User: Which surface of the target does this binder cover? The target is cold shock protein CspA from Staphylococcus aureus, and the binder is an antibody Fv.

Target sequence: MKQGTVKWFNAEKGFGFIEVEGENDVFVHFSAINQDGYKSLEEGQAVEFEVVEGDRGPQAANVVKL

Starting design: VH: QVQLQESGPGLVKPSETLSLTCTVSGGSISGGISELGWIRQPPGKGLEWIGSILLLEFAKYNPSLKSRVTISVDTSKNQFSLKMNSMTAADTAVYYCARQDIRYVPSRKRLLPIDGDYWGQGTLVTVSS VL: QSALTQPPSVSGAPGQRVAISCTGSSANGIGGSSVHWYQQLPRTAPKLLIYGNSNRASGVPDRFSGSQSGTSASLVITGLQPEDEADYFCQSTDLSLLAEVFGTGTKVTVL

Advisor: It covers a face of strands bearing Trp8, Phe15, Phe27 and His29, along with nearby Phe30 and charged loop residues such as Glu12, Lys13, Glu43 and Arg56. All structures and binding outcomes here are computed, and none is measured. Numbering runs sequentially along each chain. Residues marked heavy or light belong to the antibody, and the rest to CspA.

User: What does heavy Arg110→Lys do?

Advisor: This CDR-H3 arginine only grazes Asn10, and predicted binding is about the same after the mutation. Lysine makes no lasting contact, so there was probably little to lose. The starting design remains the parent sequence, against which candidates are compared.

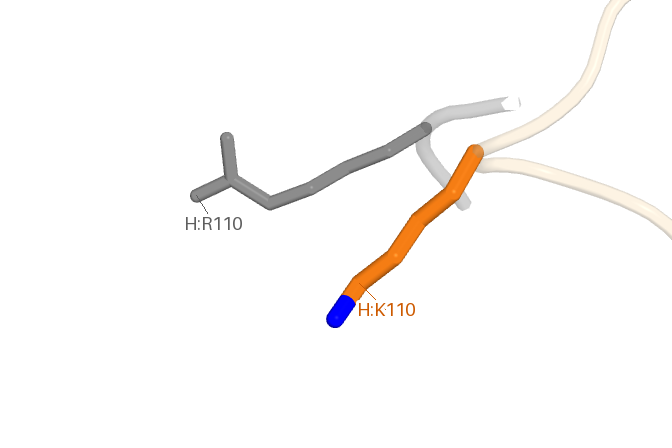
Heavy Arg110→Lys, with the old side chain gray and the new one orange; target residues, blue in close-ups, are too distant to appear here. Throughout, dashed lines are the polar contacts of just the one model drawn; some don't hold up in repeat predictions, and the text doesn't count them.

User: And light Ser34→Pro, in CDR-L1?

Advisor: The serine hydrogen-bonds to Glu12, including through the backbone. The modelled interaction hardly changes, and the mutation is not kept. Proline, which cannot donate hydrogen bonds, rests against Glu12 instead. Heavy Leu111 takes over Trp8 and Asn10 from heavy Leu112 and also reaches Lys13, which may compensate.

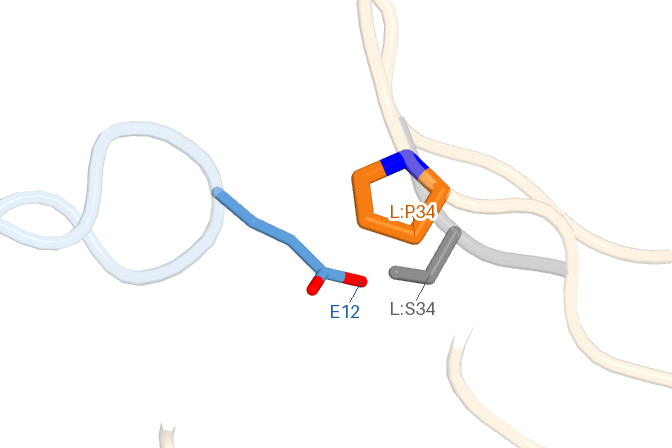
Light Ser34→Pro beside target Glu12.

User: What about heavy Ile102→Leu with heavy Pro106→Glu?

Advisor: Both lie in CDR-H3, where the isoleucine leans on Lys13 and the proline has no steady partner. This candidate is predicted to bind better and becomes the parent sequence. Leucine still meets Lys13, and glutamate stays off the target. The pose shifts, bringing heavy Glu35 against Lys13 and heavy Leu55 against Phe15. That reseating may explain the gain, but neither mutation can be credited alone.

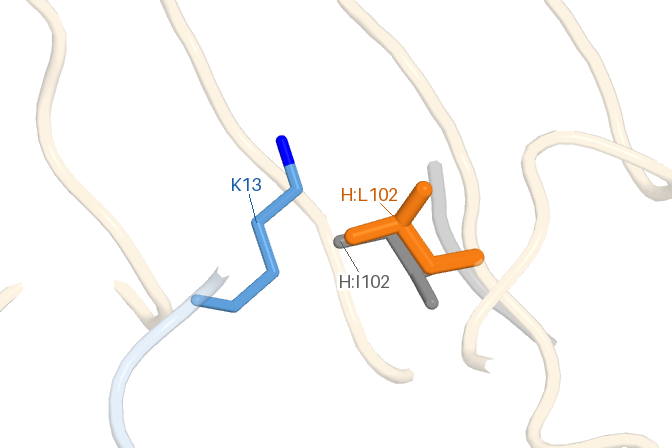
Heavy Ile102→Leu beside target Lys13.

User: Suppose that position changes again, with heavy Leu102→Lys?

Advisor: The leucine lies against Lys13. Predicted binding is far weaker, and no reliable pose emerges. A likely reason is that a positive charge now faces another, where a nonpolar side chain suited the hydrocarbon stem of Lys13.

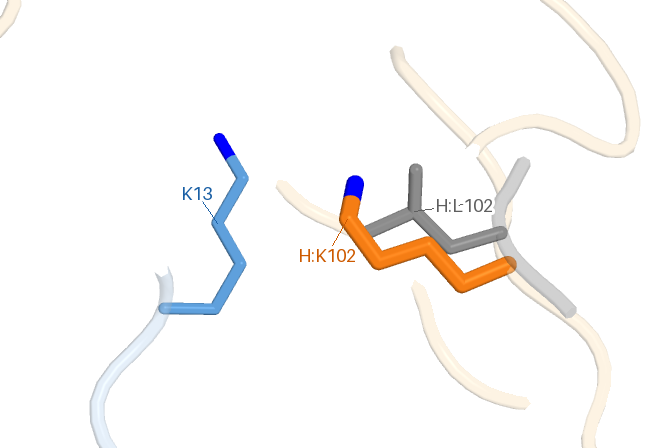
Heavy Leu102→Lys with target Lys13.

User: How do heavy Glu35→Asp, heavy Phe58→Arg and light Leu95→Arg fare together?

Advisor: In the parent sequence, heavy Glu35 forms a salt bridge with Lys13, heavy Phe58 sits on Phe27 and His29, and light Leu95 touches Ala11 and Glu12. The candidate is predicted to bind much worse, and its placement is uncertain. Aspartate may be too short for the bridge, and the arginines put charge into nonpolar contacts, but these effects cannot be separated.

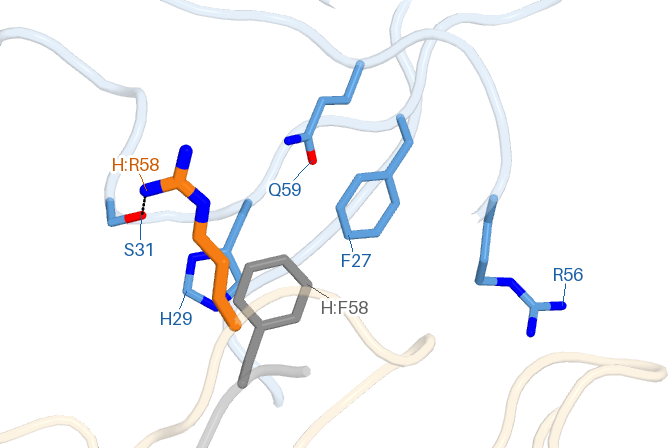
Heavy Phe58→Arg with target Phe27, His29, Ser31, Arg56 and Gln59.

User: What happens with heavy Leu54→Phe and light Ser33→Ala?

Advisor: The CDR-H2 leucine contacts Lys13 and Phe15, while the CDR-L1 serine touches Glu12. The modelled interaction gets much weaker, leaving no dependable pose. The ring could crowd the space beside Phe15, though the lost serine hydroxyl could also matter.

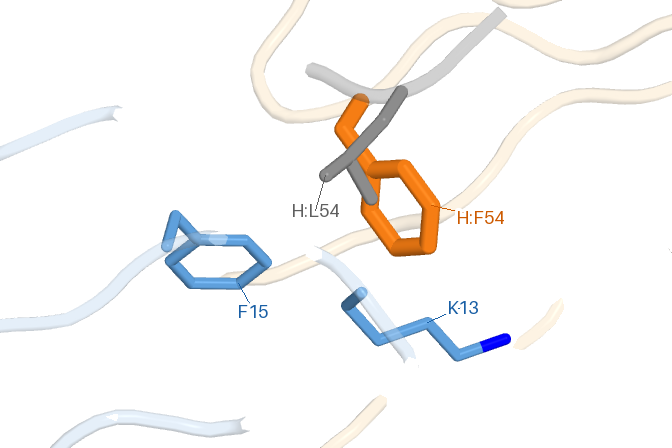
Heavy Leu54→Phe with target Lys13 and Phe15.

User: And heavy Leu54→Met by itself?

Advisor: Replacing the same leucine on Lys13 and Phe15 is predicted to diminish binding. Methionine keeps both contacts, but a salt bridge from light Glu100 to Lys13 disappears. Its flexible, unbranched chain may fit less snugly than leucine.

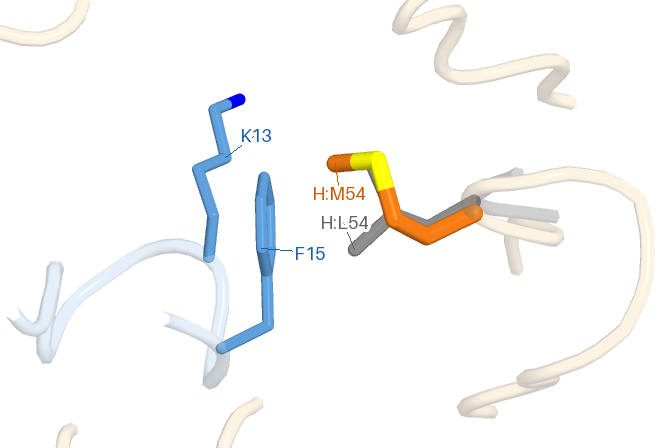
Heavy Leu54→Met with target Lys13 and Phe15.

User: What about heavy Leu54→Trp?

Advisor: With tryptophan replacing the leucine that meets Lys13 and Phe15, predicted binding is far weaker. No trustworthy pose is found. Together with methionine, this suggests that the site needs leucine's compact shape as well as its nonpolar character.

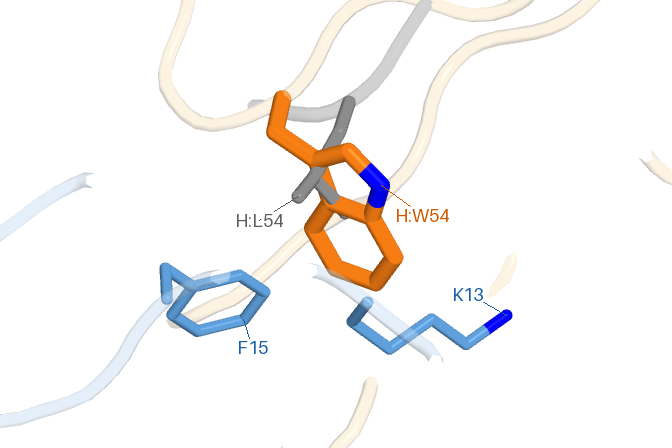
Heavy Leu54→Trp with target Lys13 and Phe15.

User: In CDR-L3, what do light Thr93→Ile, Leu95→Ile and Leu98→Ile do?

Advisor: All three original residues touch Glu12, with light Leu95 also reaching Ala11 and light Leu98 reaching Phe30. This candidate is predicted to bind worse. Light Ile93 stays on Glu12, but light Ile95 moves to Tyr38 and light Ile98 retains only Phe30. Branching close to the backbone may loosen the fit around Glu12, though no single mutation is isolated.

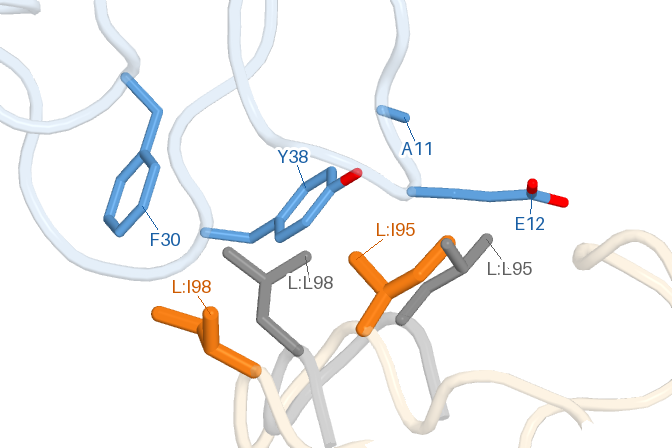
Light Leu95→Ile and Leu98→Ile with target Ala11, Glu12, Phe30 and Tyr38.

User: How does heavy Leu55→Asn turn out?

Advisor: This CDR-H2 leucine lies against Phe15, Phe27 and Arg56. The mutation is predicted to boost binding and is carried forward. Asparagine gives up Phe15, keeps the other contacts and hydrogen-bonds to Arg56. Heavy Ser30 and Gly32 gain backbone hydrogen bonds to Arg56, and heavy Ile33 reaches Phe17. A polar amide seems to help settle the arginine, outweighing some lost contacts with Lys13.

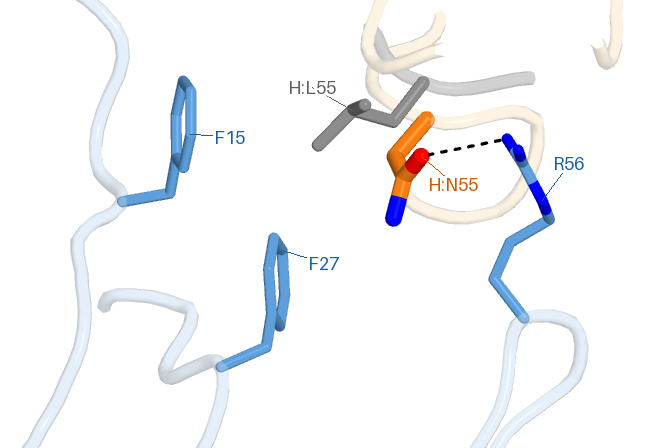
Heavy Leu55→Asn with target Phe15, Phe27 and Arg56.

User: What if heavy Ser30→Ala, Phe58→Leu and Tyr104→Lys are combined?

Advisor: The serine's backbone bonds to Arg56, the phenylalanine covers Phe27 and His29, and the tyrosine meets Trp8. Here the modelled interaction gets far weaker. Alanine preserves the backbone bond, but leucine trades Phe27 for Phe30, and lysine leaves Trp8 for Phe17. Heavy Lys109 also loses its salt bridge to Glu43. Removing both aromatic rings is a plausible cause, with their shares unknown.

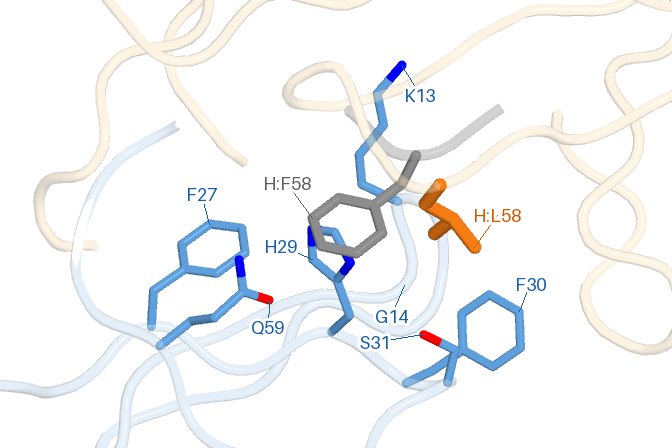
Heavy Phe58→Leu with target Lys13, Gly14, Phe27, His29, Phe30, Ser31 and Gln59.

User: And heavy Leu111→Ser with light Ser33→Tyr and light Leu98→Trp?

Advisor: Heavy Leu111 nestles among Trp8, Asn10, Lys13 and Phe15, light Ser33 touches Glu12, and light Leu98 touches Phe30. Predicted binding is weaker. The new serine just brushes Asn10, while tyrosine keeps Glu12 and tryptophan adds Gly14 to Phe30. Heavy Gln100 also loses its hydrogen bond to Lys13. Giving up the leucine's broad contact may cost more than the larger rings return.

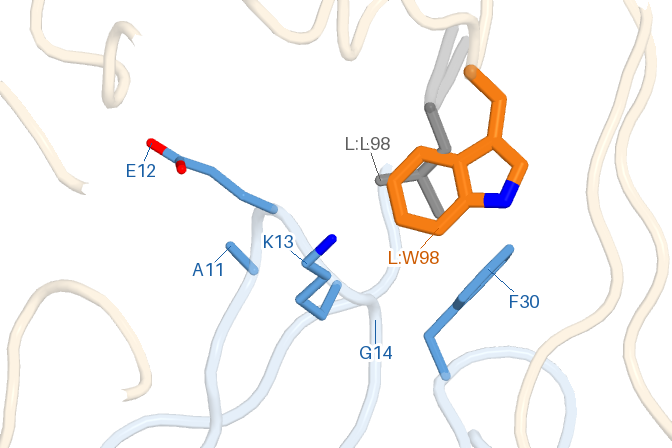
Light Leu98→Trp with target Ala11, Glu12, Lys13, Gly14 and Phe30.

User: What comes of heavy Glu35→Asp, heavy Phe58→Lys and light Ser34→Asp?

Advisor: These replace the salt bridge partner of Lys13, the ring on Phe27 and His29, and a hydrogen-bond partner of Glu12. The candidate is predicted to bind far worse and has no convincing pose. Light Asp34 could repel Glu12, and the heavy mutations again shorten the acid and remove the ring. Any of them could be responsible.

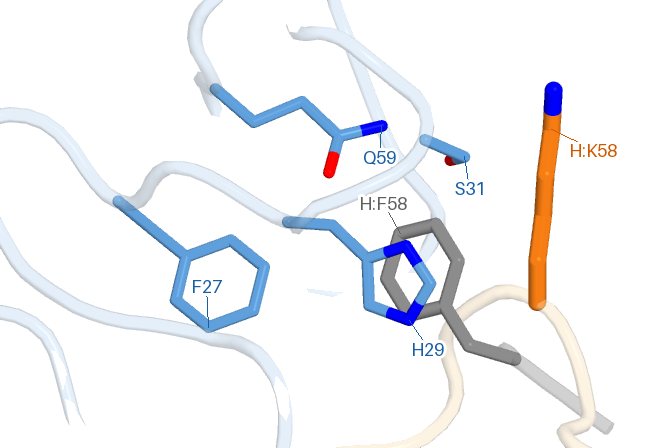
Heavy Phe58→Lys with target Phe27, His29, Ser31 and Gln59.

User: What does heavy Arg110→Lys do in the current parent sequence?

Advisor: The arginine now has no steady contact with CspA. Predicted binding is essentially unchanged, so the parent sequence stays. Lysine finds no partner either, consistent with a position that contributes little directly.

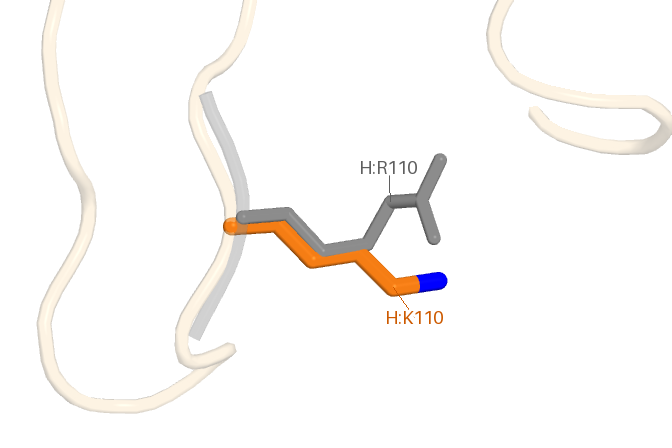
Heavy Arg110→Lys, with no target residue near enough to draw.

User: And heavy Ile33→Leu, in CDR-H1?

Advisor: The isoleucine sits against Phe15, Phe17 and Phe27. The modelled interaction gets much weaker. Leucine holds on to Phe15 alone. The side chains are isomers, so the position of the branch probably determines how well they fit among these rings.

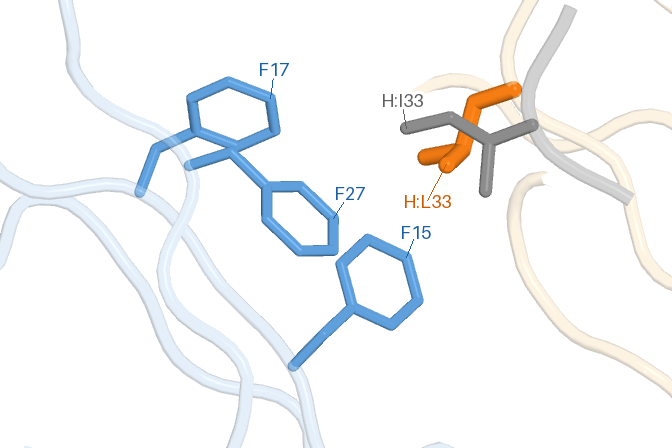
Heavy Ile33→Leu with target Phe15, Phe17 and Phe27.

User: How about heavy Gly32→Tyr, Leu54→Phe and Tyr104→Ala?

Advisor: The glycine makes a backbone hydrogen bond to Arg56, the leucine rests on Phe15, and the tyrosine on Trp8. The combination is predicted to diminish binding sharply. The backbone bond survives and heavy Phe54 touches both Phe15 and Phe27, but heavy Ile33 loses Phe17 and Phe27. Heavy Ala104 and Leu111 both lose Trp8. Added bulk may displace the isoleucine while alanine uncovers Trp8, though the causes are entangled.

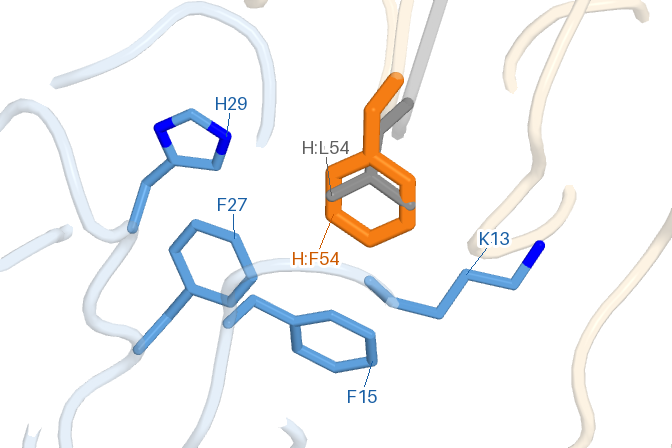
Heavy Leu54→Phe with target Lys13, Phe15, Phe27 and His29.

User: What about heavy Arg108→Ile, light Ala57→Pro and light Leu98→Asn?

Advisor: Only the leucine has a steady target contact, with Phe30. Predicted binding is stronger, and this candidate becomes the parent sequence. Asparagine still touches Phe30, and the other new residues stay clear of CspA. The contacts do not explain the gain.

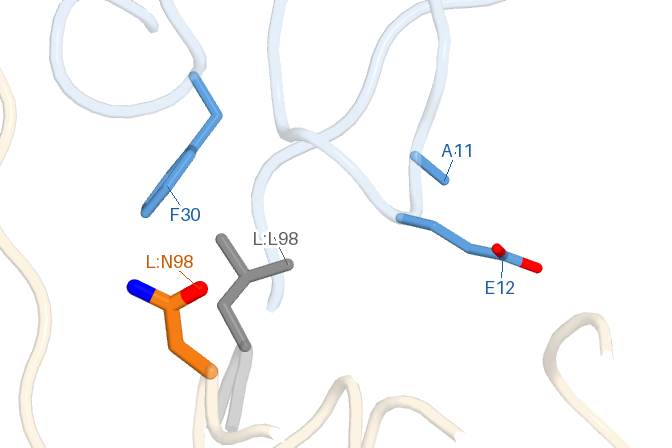
Light Leu98→Asn with target Ala11, Glu12 and Phe30.

User: Which design is best overall?

Advisor: That candidate, which is predicted to bind far better than the start and has a confidently modelled interface. It carries heavy Leu55→Asn, Ile102→Leu, Pro106→Glu and Arg108→Ile, plus light Ala57→Pro and Leu98→Asn.

Final design: VH: QVQLQESGPGLVKPSETLSLTCTVSGGSISGGISELGWIRQPPGKGLEWIGSILNLEFAKYNPSLKSRVTISVDTSKNQFSLKMNSMTAADTAVYYCARQDLRYVESIKRLLPIDGDYWGQGTLVTVSS VL: QSALTQPPSVSGAPGQRVAISCTGSSANGIGGSSVHWYQQLPRTAPKLLIYGNSNRPSGVPDRFSGSQSGTSASLVITGLQPEDEADYFCQSTDLSLNAEVFGTGTKVTVL

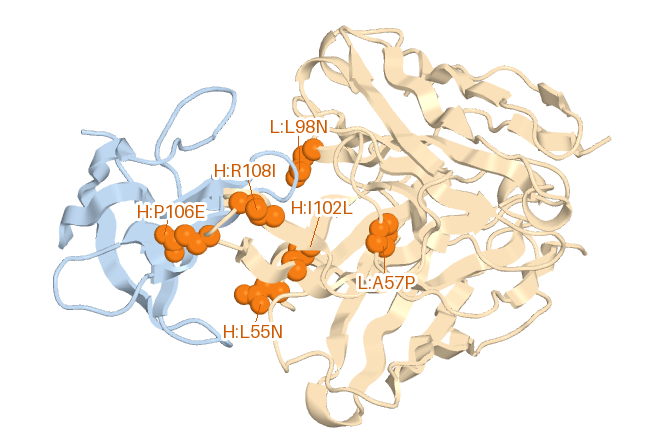
The whole final complex, with the target pale blue, the binder pale orange and side chains that differ from the start as orange spheres.

User: So what does this target want from a binder?

Advisor: The predictions favor closely fitted nonpolar side chains on its aromatic face: heavy Ile33 among Phe15, Phe17 and Phe27, and heavy Leu54 on Phe15. They also favor keeping heavy Phe58 on Phe27 and His29, and heavy Tyr104 and Leu111 on Trp8, though that evidence comes from combined mutations.

Around that face, the favored design gives charged residues polar partners. Arg56 takes hydrogen bonds from heavy Asn55 and the CDR-H1 backbone. Lys13 pairs with heavy Glu35 and Gln100 while lying against nonpolar heavy Leu102, and Glu43 pairs with heavy Lys109. Glu12 bonds to light Ser34, although proline is tolerated there, as lysine is at heavy position 110.

The predictions argue against a positive charge at heavy position 102, methionine or bulky rings at heavy position 54, and removing the aromatic partners of Trp8 and Phe27. Even leucine in place of heavy Ile33 is disfavored, so matching the shape of this surface appears to matter as much as matching its chemistry.